# Mutations at a nanobody interface with the archaeal UPF0201 protein AOA66_0371

This site on the archaeal UPF0201 protein AOA66_0371 posed a problem of mixed chemistry. Aliphatic and aromatic side chains on its helices lay beside acidic residues and the N-terminal loop, so a binder had to cover nonpolar surface while accommodating nearby charges. All structures and binding changes described here were computed, not measured in the laboratory.

Target sequence: MDEVDVHVEVEVNPTEDPEKVRKAVENIFGSVEFEVKTHGRGSLLIAKSKGIDGLTKLYNLLRRERIRDAARGVLFDGLEEKSTVFYLNKQVAYAGRISFSKPVAESPLGPIKVQIRCDNPRELIEWLAPKTT

Starting nanobody sequence: QVQLQESGGGLVQAGGSLRLSCAASGRIDSIELFGWFRQAPGKEREFVAAIVWKISITNYADSVKGRFTISRDNAKNTVYLQMNSLKPEDTAVYYCAANTDLNARSDFQYWGQGTQVTVSS

Predicted starting complex, target first:
Amino acid sequence: MDEVDVHVEVEVNPTEDPEKVRKAVENIFGSVEFEVKTHGRGSLLIAKSKGIDGLTKLYNLLRRERIRDAARGVLFDGLEEKSTVFYLNKQVAYAGRISFSKPVAESPLGPIKVQIRCDNPRELIEWLAPKTT
Amino acid sequence: QVQLQESGGGLVQAGGSLRLSCAASGRIDSIELFGWFRQAPGKEREFVAAIVWKISITNYADSVKGRFTISRDNAKNTVYLQMNSLKPEDTAVYYCAANTDLNARSDFQYWGQGTQVTVSS
């Protein structure tokens, strides 16, 4: 079965509006089910999606914003045996765009952590972010 | 300009199997996504399964997961739906569909005429 699992984690700091953080995730990954857990003085939003639906907006955004070459490097840097892990700027995601972040975010609000799990993550990366040059 | 032609429908007893085929012709190189939908009498058309043409990433409706398998043969420009453990509630007209983008939630751009699947108890 060639299904893909998308797992998203993002902190909601005490000063943040949880609905805006949910919107940031939904702008990149579409309609997803959220689970909320207590985390420090704030909370952690966890979103999961399966299959093509979890990838459709990301796939299209990478092409619309012409950032496939940059995304390719980030996705391969996060490569593991059965997954790739990367991080997104939360505020840019709220605006409906993609900006890759470091695991320890340069933004004071923390990043969106994304893990895409599948049988062949190298093939997935080639499909999401093929070389454009 | 993509044309889709379904085949393989028919009458089968509950617990049986059928394989549907969807032959695609025309500008297939522009297609990103193929899917199967079904419509039972008096009900709205519902999603069954989808597959990314270039790689084997799939989606299934919860009602068919574990029983149905979507697959592709790029050399024959054909998409399949293997339906196992069929139930009377699987009775419907099954439609093949194709789309030039990955939006599995929007209406697909191209549709076949449909093939009837009838599952008797």

Both chains are numbered sequentially, without an antibody numbering scheme. Initially, binder CDR2 lay against target Val4, Ile52, Glu123 and Trp127, while Glu32 of CDR1 and Leu102 of CDR3 met target Tyr59. Each variant was built from and compared with the best design so far, termed the parent sequence.

## S56G

S56G left the nanobody a stronger predicted binder and was carried forward. In CDR2, Ser56 had only grazed target Asp2, and glycine similarly brushed Met1 and Asp2. Binder Ile57 gained packing on target Met1, although framework Lys65 lost its salt bridge to target Glu3. Glycine's flexibility may have helped the loop settle against the N-terminus.

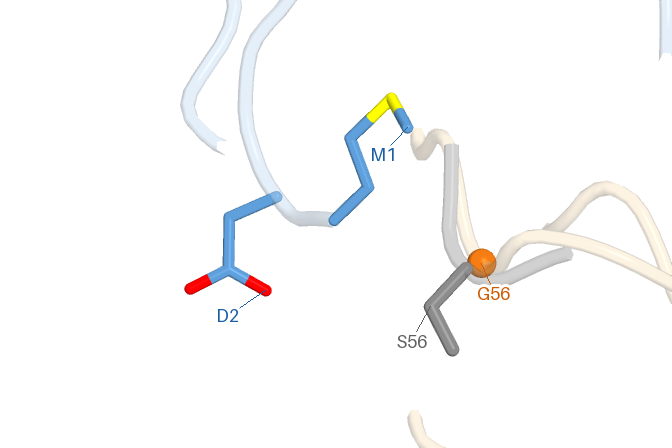
S56G near target Met1 and Asp2, with the old side chain gray, the new one orange and target residues blue. Here and below, any dashes link polar atoms that lie close in one sampled model; some don't hold up in repeat predictions, and the text doesn't count them.

## V52I+A104I

The binder with V52I+A104I was predicted to outbind the parent sequence, and both mutations were retained. In CDR2, Ile52 kept valine's contacts with target Ile52 and Trp127. In CDR3, Ile104 touched target Ile52, as alanine had, and also reached Asp53. Some contacts shifted elsewhere, with binder Asn103 replacing Leu102 against target Thr56. The larger side chains plausibly covered target Ile52 more fully, but their contributions were not separated.

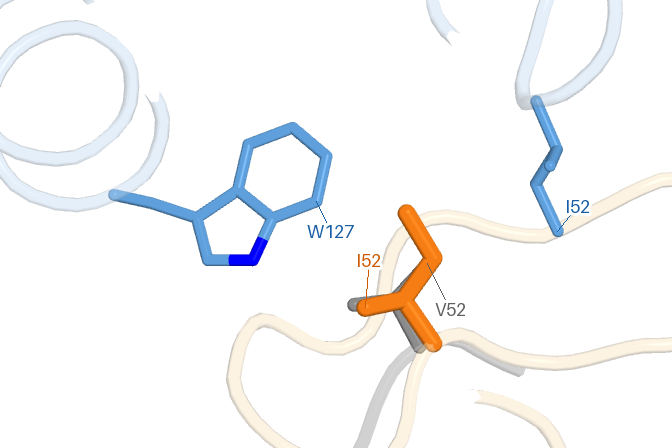
V52I with target Ile52 and Trp127.

## N59R+R105T

N59R+R105T was evaluated for predicted binding and proved unfavorable. The salt bridge to target Asp53 passed from Arg105 in CDR3 to Arg59 in CDR2, and Thr105 made no persistent contact. Asn59's packing on target Gly51 and Ile52 disappeared, as did its hydrogen bond to the Ile52 backbone. Relocating the charge apparently did not compensate.

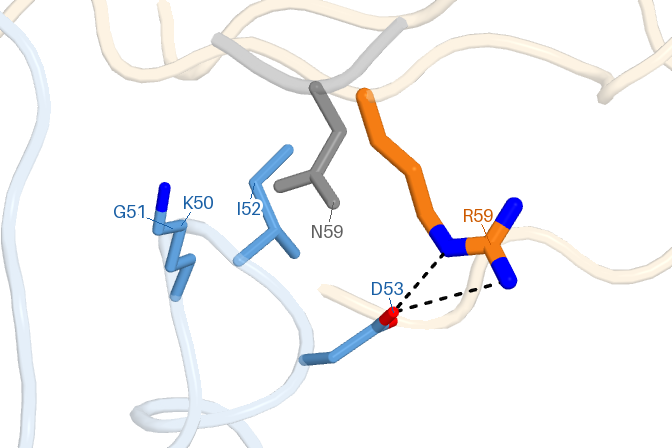
N59R with target Lys50, Gly51, Ile52 and Asp53.

## I57V+D101E

Against the parent sequence, I57V+D101E was predicted to bind better, and both mutations were kept. Val57 preserved isoleucine's packing on target Met1, Val4 and Gly51, adding Ile52 and a backbone hydrogen bond with Met1. In CDR3, Asp101 had skimmed target Asn60, whereas Glu101 had no lasting contact. The contacts suggested a closer fit for the smaller valine, although neither mutation was tested alone.

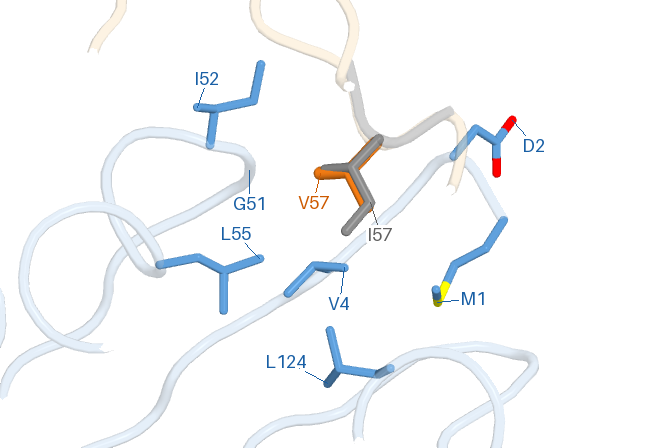
I57V with target Met1, Val4, Gly51, Ile52 and nearby residues.

## I55V+V57L

Introducing I55V+V57L greatly decreased predicted affinity. In CDR2, Val55 still met target Glu123 and Trp127 but no longer reached Met1. Leu57 rested on target Asp2 and Val4, giving up Gly51, Ile52 and both interactions with Met1. Together, a shorter residue at 55 and a longer one at 57 probably loosened the hold on the N-terminus.

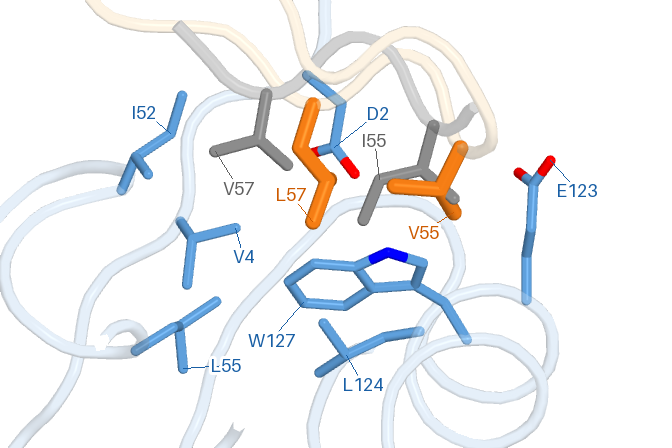
I55V+V57L with target Asp2, Val4, Glu123, Trp127 and nearby residues.

## K54R+L102F

K54R+L102F yielded a weaker predicted binder. In CDR2, Arg54 lay on target Trp127, as lysine had. Phe102 kept leucine's contacts with target Tyr59, Asn60 and Trp127 and added Ile52, Leu55 and Thr56. However, binder Ile55 lost target Met1, and Val57 lost Gly51. Added bulk may have displaced CDR2, offsetting the broader CDR3 contact.

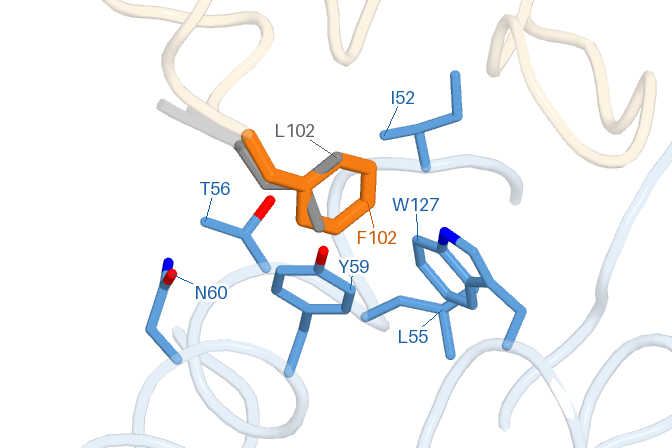
L102F with target Ile52, Leu55, Thr56, Tyr59, Asn60 and Trp127.

## G56T

The binder with G56T underperformed the parent sequence in prediction. Unlike glycine, threonine hydrogen-bonded to target Glu123, and binder Tyr60 gained contacts with target Met1 and Glu3. Yet binder Ile55 and Val57 both stopped packing on Met1, and Lys54 left target Trp127. A branched side chain here seemed to rearrange the loop at the expense of existing packing.

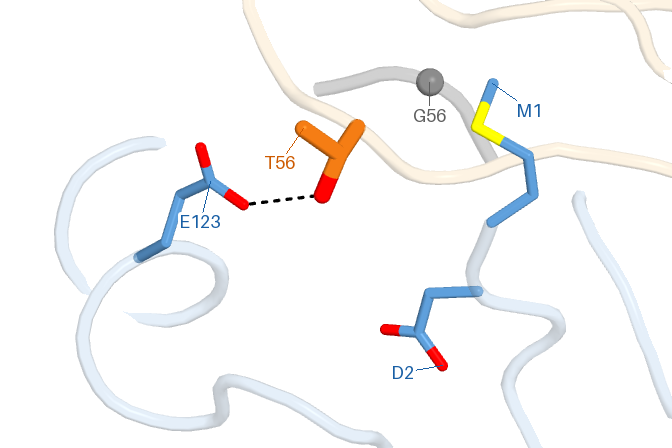
G56T with target Met1, Asp2 and Glu123.

## T58A+N103Y

The predicted effect of T58A+N103Y on binding was unfavorable. Thr58 in CDR2 had hydrogen-bonded to the backbone of target Asp2, whereas alanine, lacking a hydroxyl, only brushed target Ile52. In CDR3, Tyr103 found no stable partner in place of Asn103's contact with target Thr56. Either loss could have contributed.

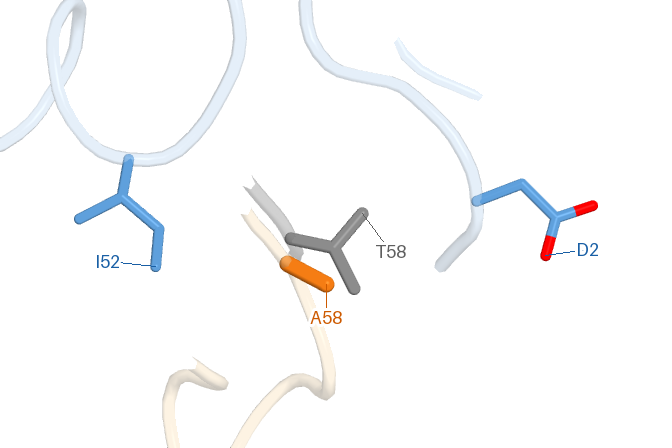
T58A with target Asp2 and Ile52.

## L33I+G56N

Relative to the parent sequence, L33I+G56N was predicted to bind worse. In CDR1, Ile33 retained leucine's contact with target Ile52. Asn56 went beyond glycine's light touch, packing on target Met1 and forming a backbone hydrogen bond with Asp2. Binder Ile55 again lost Met1, a possible cost of a side chain at 56, though L33I may also have mattered.

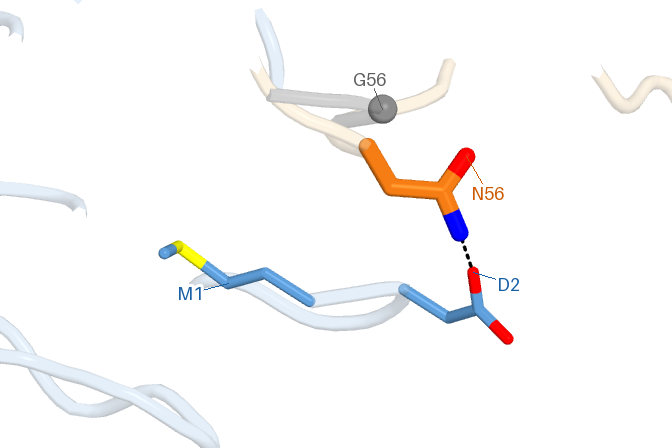
G56N with target Met1 and Asp2.

## I52L+I55S

Introducing I52L+I55S sharply lowered predicted affinity, and no reliable binding arrangement emerged. Both binder isoleucines had rested on target Trp127, with position 52 also touching target Ile52 and position 55 touching Met1 and Glu123. Reshaping one and making the other small and polar presumably undermined this nonpolar cluster.

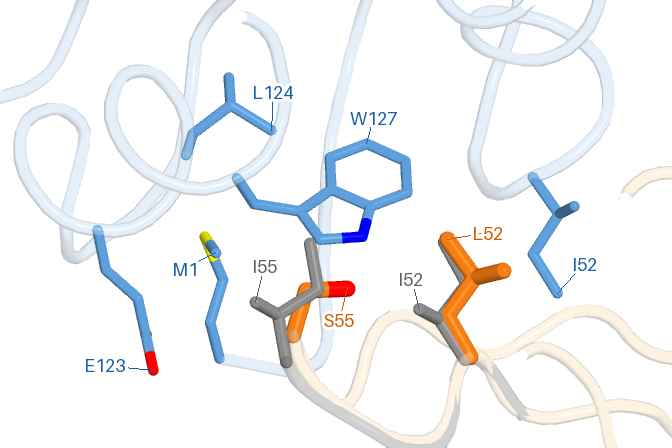
I52L+I55S laid onto the parent's pose, with target Met1, Ile52, Glu123, Leu124 and Trp127.

## V57I+L102I

V57I+L102I left the nanobody a weaker predicted binder. Ile57 kept target Met1 and Val4 but lacked valine's backbone hydrogen bond and its contacts with Gly51 and Ile52. Ile102 stayed on target Tyr59 and Trp127, while its backbone hydrogen bond moved from Asn60 to Thr56. Binder Glu32 also stopped packing on target Tyr59. Shape evidently mattered even among similar hydrophobic residues.

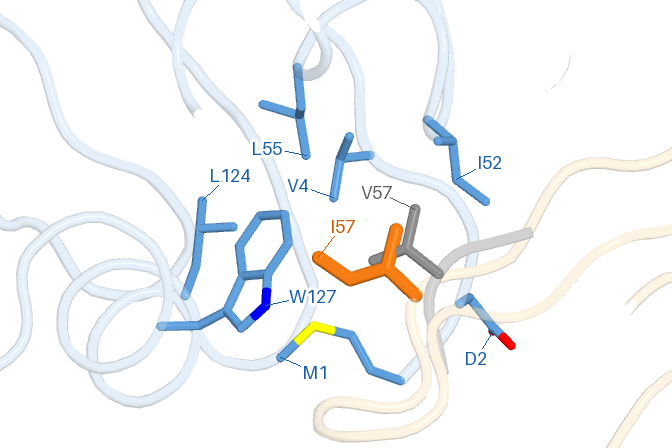
V57I with target Met1, Val4, Ile52 and nearby residues.

## L102I+R105F

The binder with L102I+R105F was predicted to fall far short of the parent sequence. Ile102 packed on target Thr56, Tyr59 and Trp127 without leucine's backbone bond to Asn60. Phe105 touched target Asp53 but could not replace arginine's salt bridge. An uncharged ring is a poor partner for a carboxylate, which may explain why the decline exceeded that of V57I+L102I.

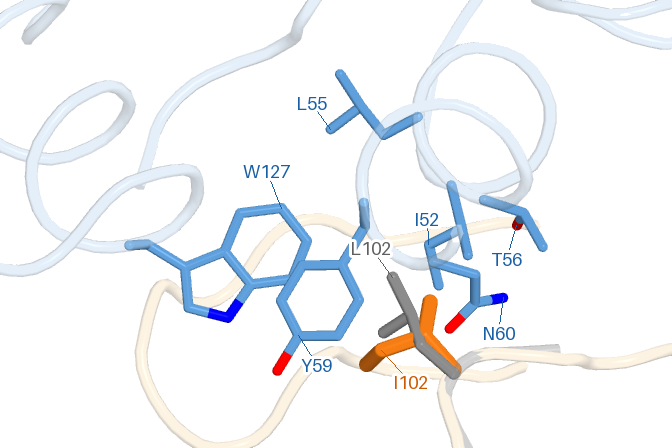
L102I with target Thr56, Tyr59, Asn60, Trp127 and nearby residues.

## I55P

In the predictions, I55P was strongly unfavorable and gave no dependable model of the complex. Isoleucine had spanned target Met1, Glu123 and Trp127. Proline has less reach and constrains the backbone, so lost packing, a distorted CDR2 or both could have been responsible.

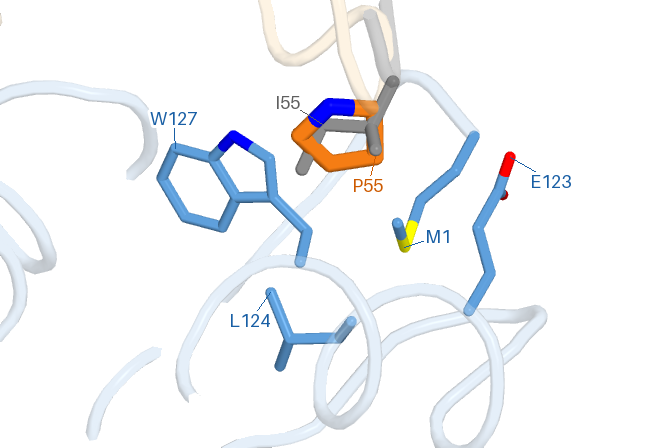
I55P laid onto the parent's pose, with target Met1, Glu123, Leu124 and Trp127.

## V57I+N103T

Compared with the parent sequence, V57I+N103T was expected to bind less well. Of valine's target partners, Ile57 retained only Val4, and Thr103 merely skirted target Thr56, where asparagine had packed. Binder Lys54 also lost target Trp127, and Ile104 lost target Ile52. The result was again consistent with limited room at position 57, without isolating it.

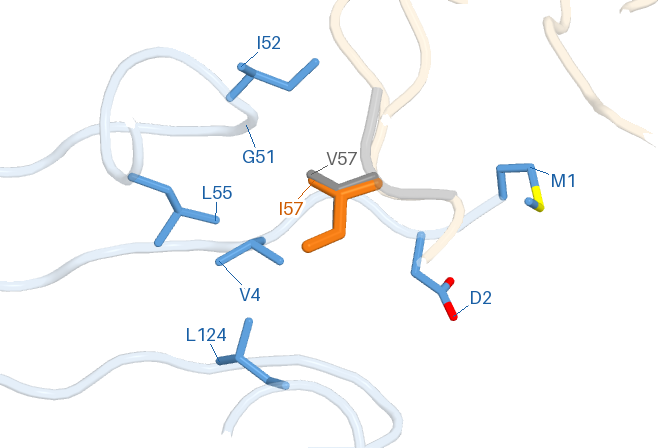
V57I with target Met1, Val4, Gly51, Ile52 and nearby residues.

## R105P

Introducing R105P decreased predicted affinity by a large margin. Arginine's salt bridge to target Asp53 vanished, and proline made no sustained contact. Binder Glu32, Ile55 and Asn103 lost their packing on target Tyr59, Met1 and Thr56, respectively. Losses across all three CDRs suggested that Arg105 helped anchor the nanobody, although proline may also have distorted CDR3.

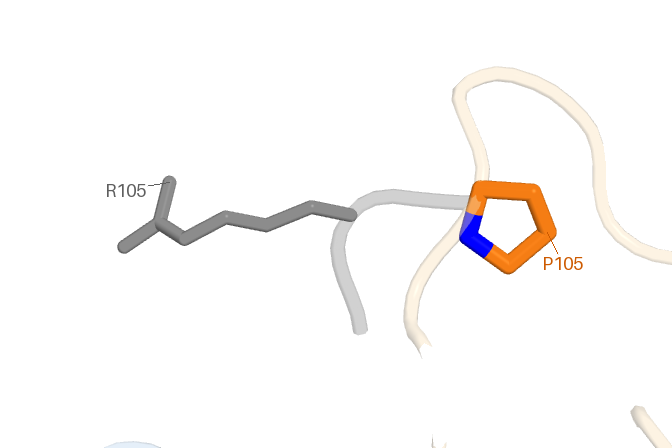
R105P with the parent laid onto the variant's pose and no target residue close enough to be drawn.

## I55E+G56P

I55E+G56P produced a much weaker predicted binder whose placement on the target was uncertain. Glutamate would bring negative charge to where Ile55 had packed on target Met1, Trp127 and the acidic Glu123. Proline would stiffen the loop where glycine had allowed flexibility. Either change might have disrupted binding.

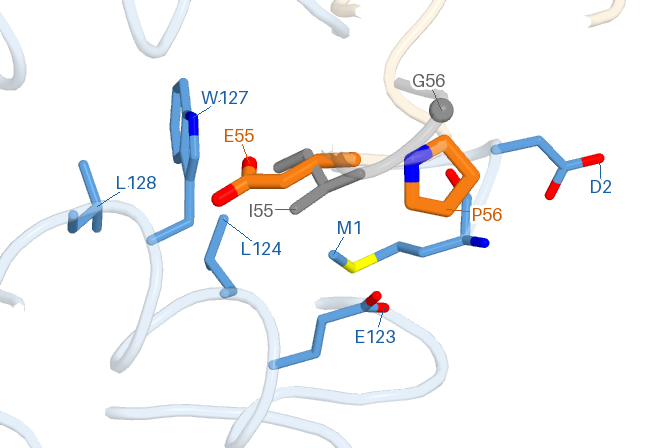
I55E+G56P laid onto the parent's pose, with target Met1, Asp2, Glu123, Trp127 and nearby residues.

## G56S+I104V

The binder with G56S+I104V was computed to bind more weakly than the parent sequence. Ser56 made only glancing contact with target Met1, and binder Ile55 again lost its packing there. The shorter Val104 kept target Ile52 but no longer reached Asp53. Both mutations pared back packing, and either could have accounted for the decline.

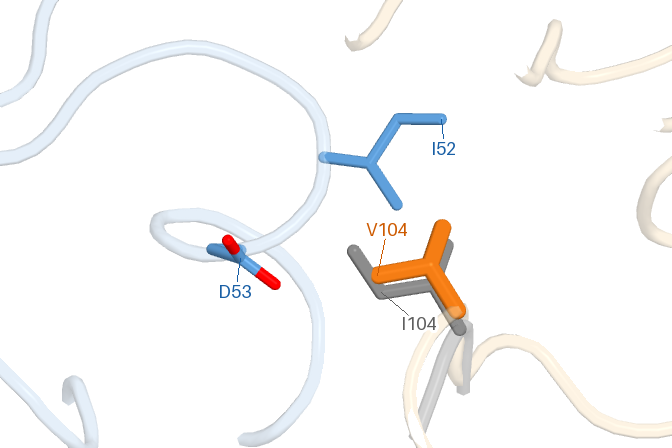
I104V with target Ile52 and Asp53.

## Final design and requirements of the site

The best design carried V52I+S56G+I57V+D101E+A104I. It had a confidently modelled interface and was predicted to bind far better than the starting nanobody.

Final sequence: QVQLQESGGGLVQAGGSLRLSCAASGRIDSIELFGWFRQAPGKEREFVAAIIWKIGVTNYADSVKGRFTISRDNAKNTVYLQMNSLKPEDTAVYYCAANTELNIRSDFQYWGQGTQVTVSS

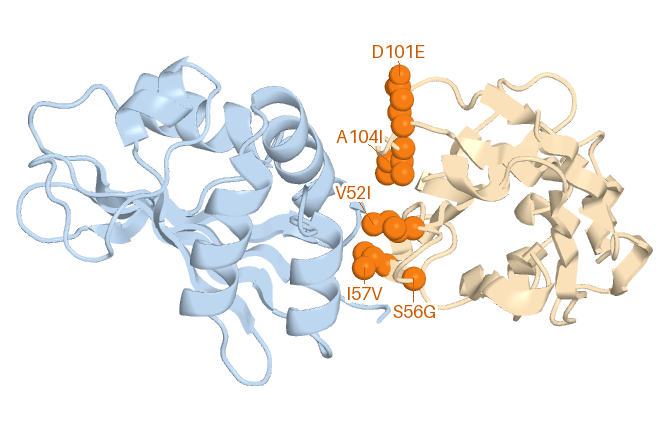
The final complex, with the target pale blue, the binder pale orange and side chains differing from the start as orange spheres.

The predictions favored close-fitting aliphatic side chains over the target's nonpolar surface. Binder Leu33, Ile52, Val57 and Ile104 surrounded target Ile52, while binder Ile52, Ile55 and Leu102 covered target Trp127. At the target's N-terminus, the favored arrangement had a long hydrophobic residue at binder position 55, glycine at 56 and a compact valine at 57.

Polar contacts completed the modelled interface. Binder Arg105 supplied a positive charge for target Asp53, Thr58 and Asn59 hydrogen-bonded to the target backbone, and Glu32 bonded to target Tyr59.

The predictions argued against shortening Ile55 or making it polar, adding a side chain at 56, enlarging Val57, replacing Leu102 or Arg105, and placing proline at 55, 56 or 105, although much of this evidence came from paired mutations. Above all, they disfavored gaining new contacts at the cost of CDR2's packing on target Met1.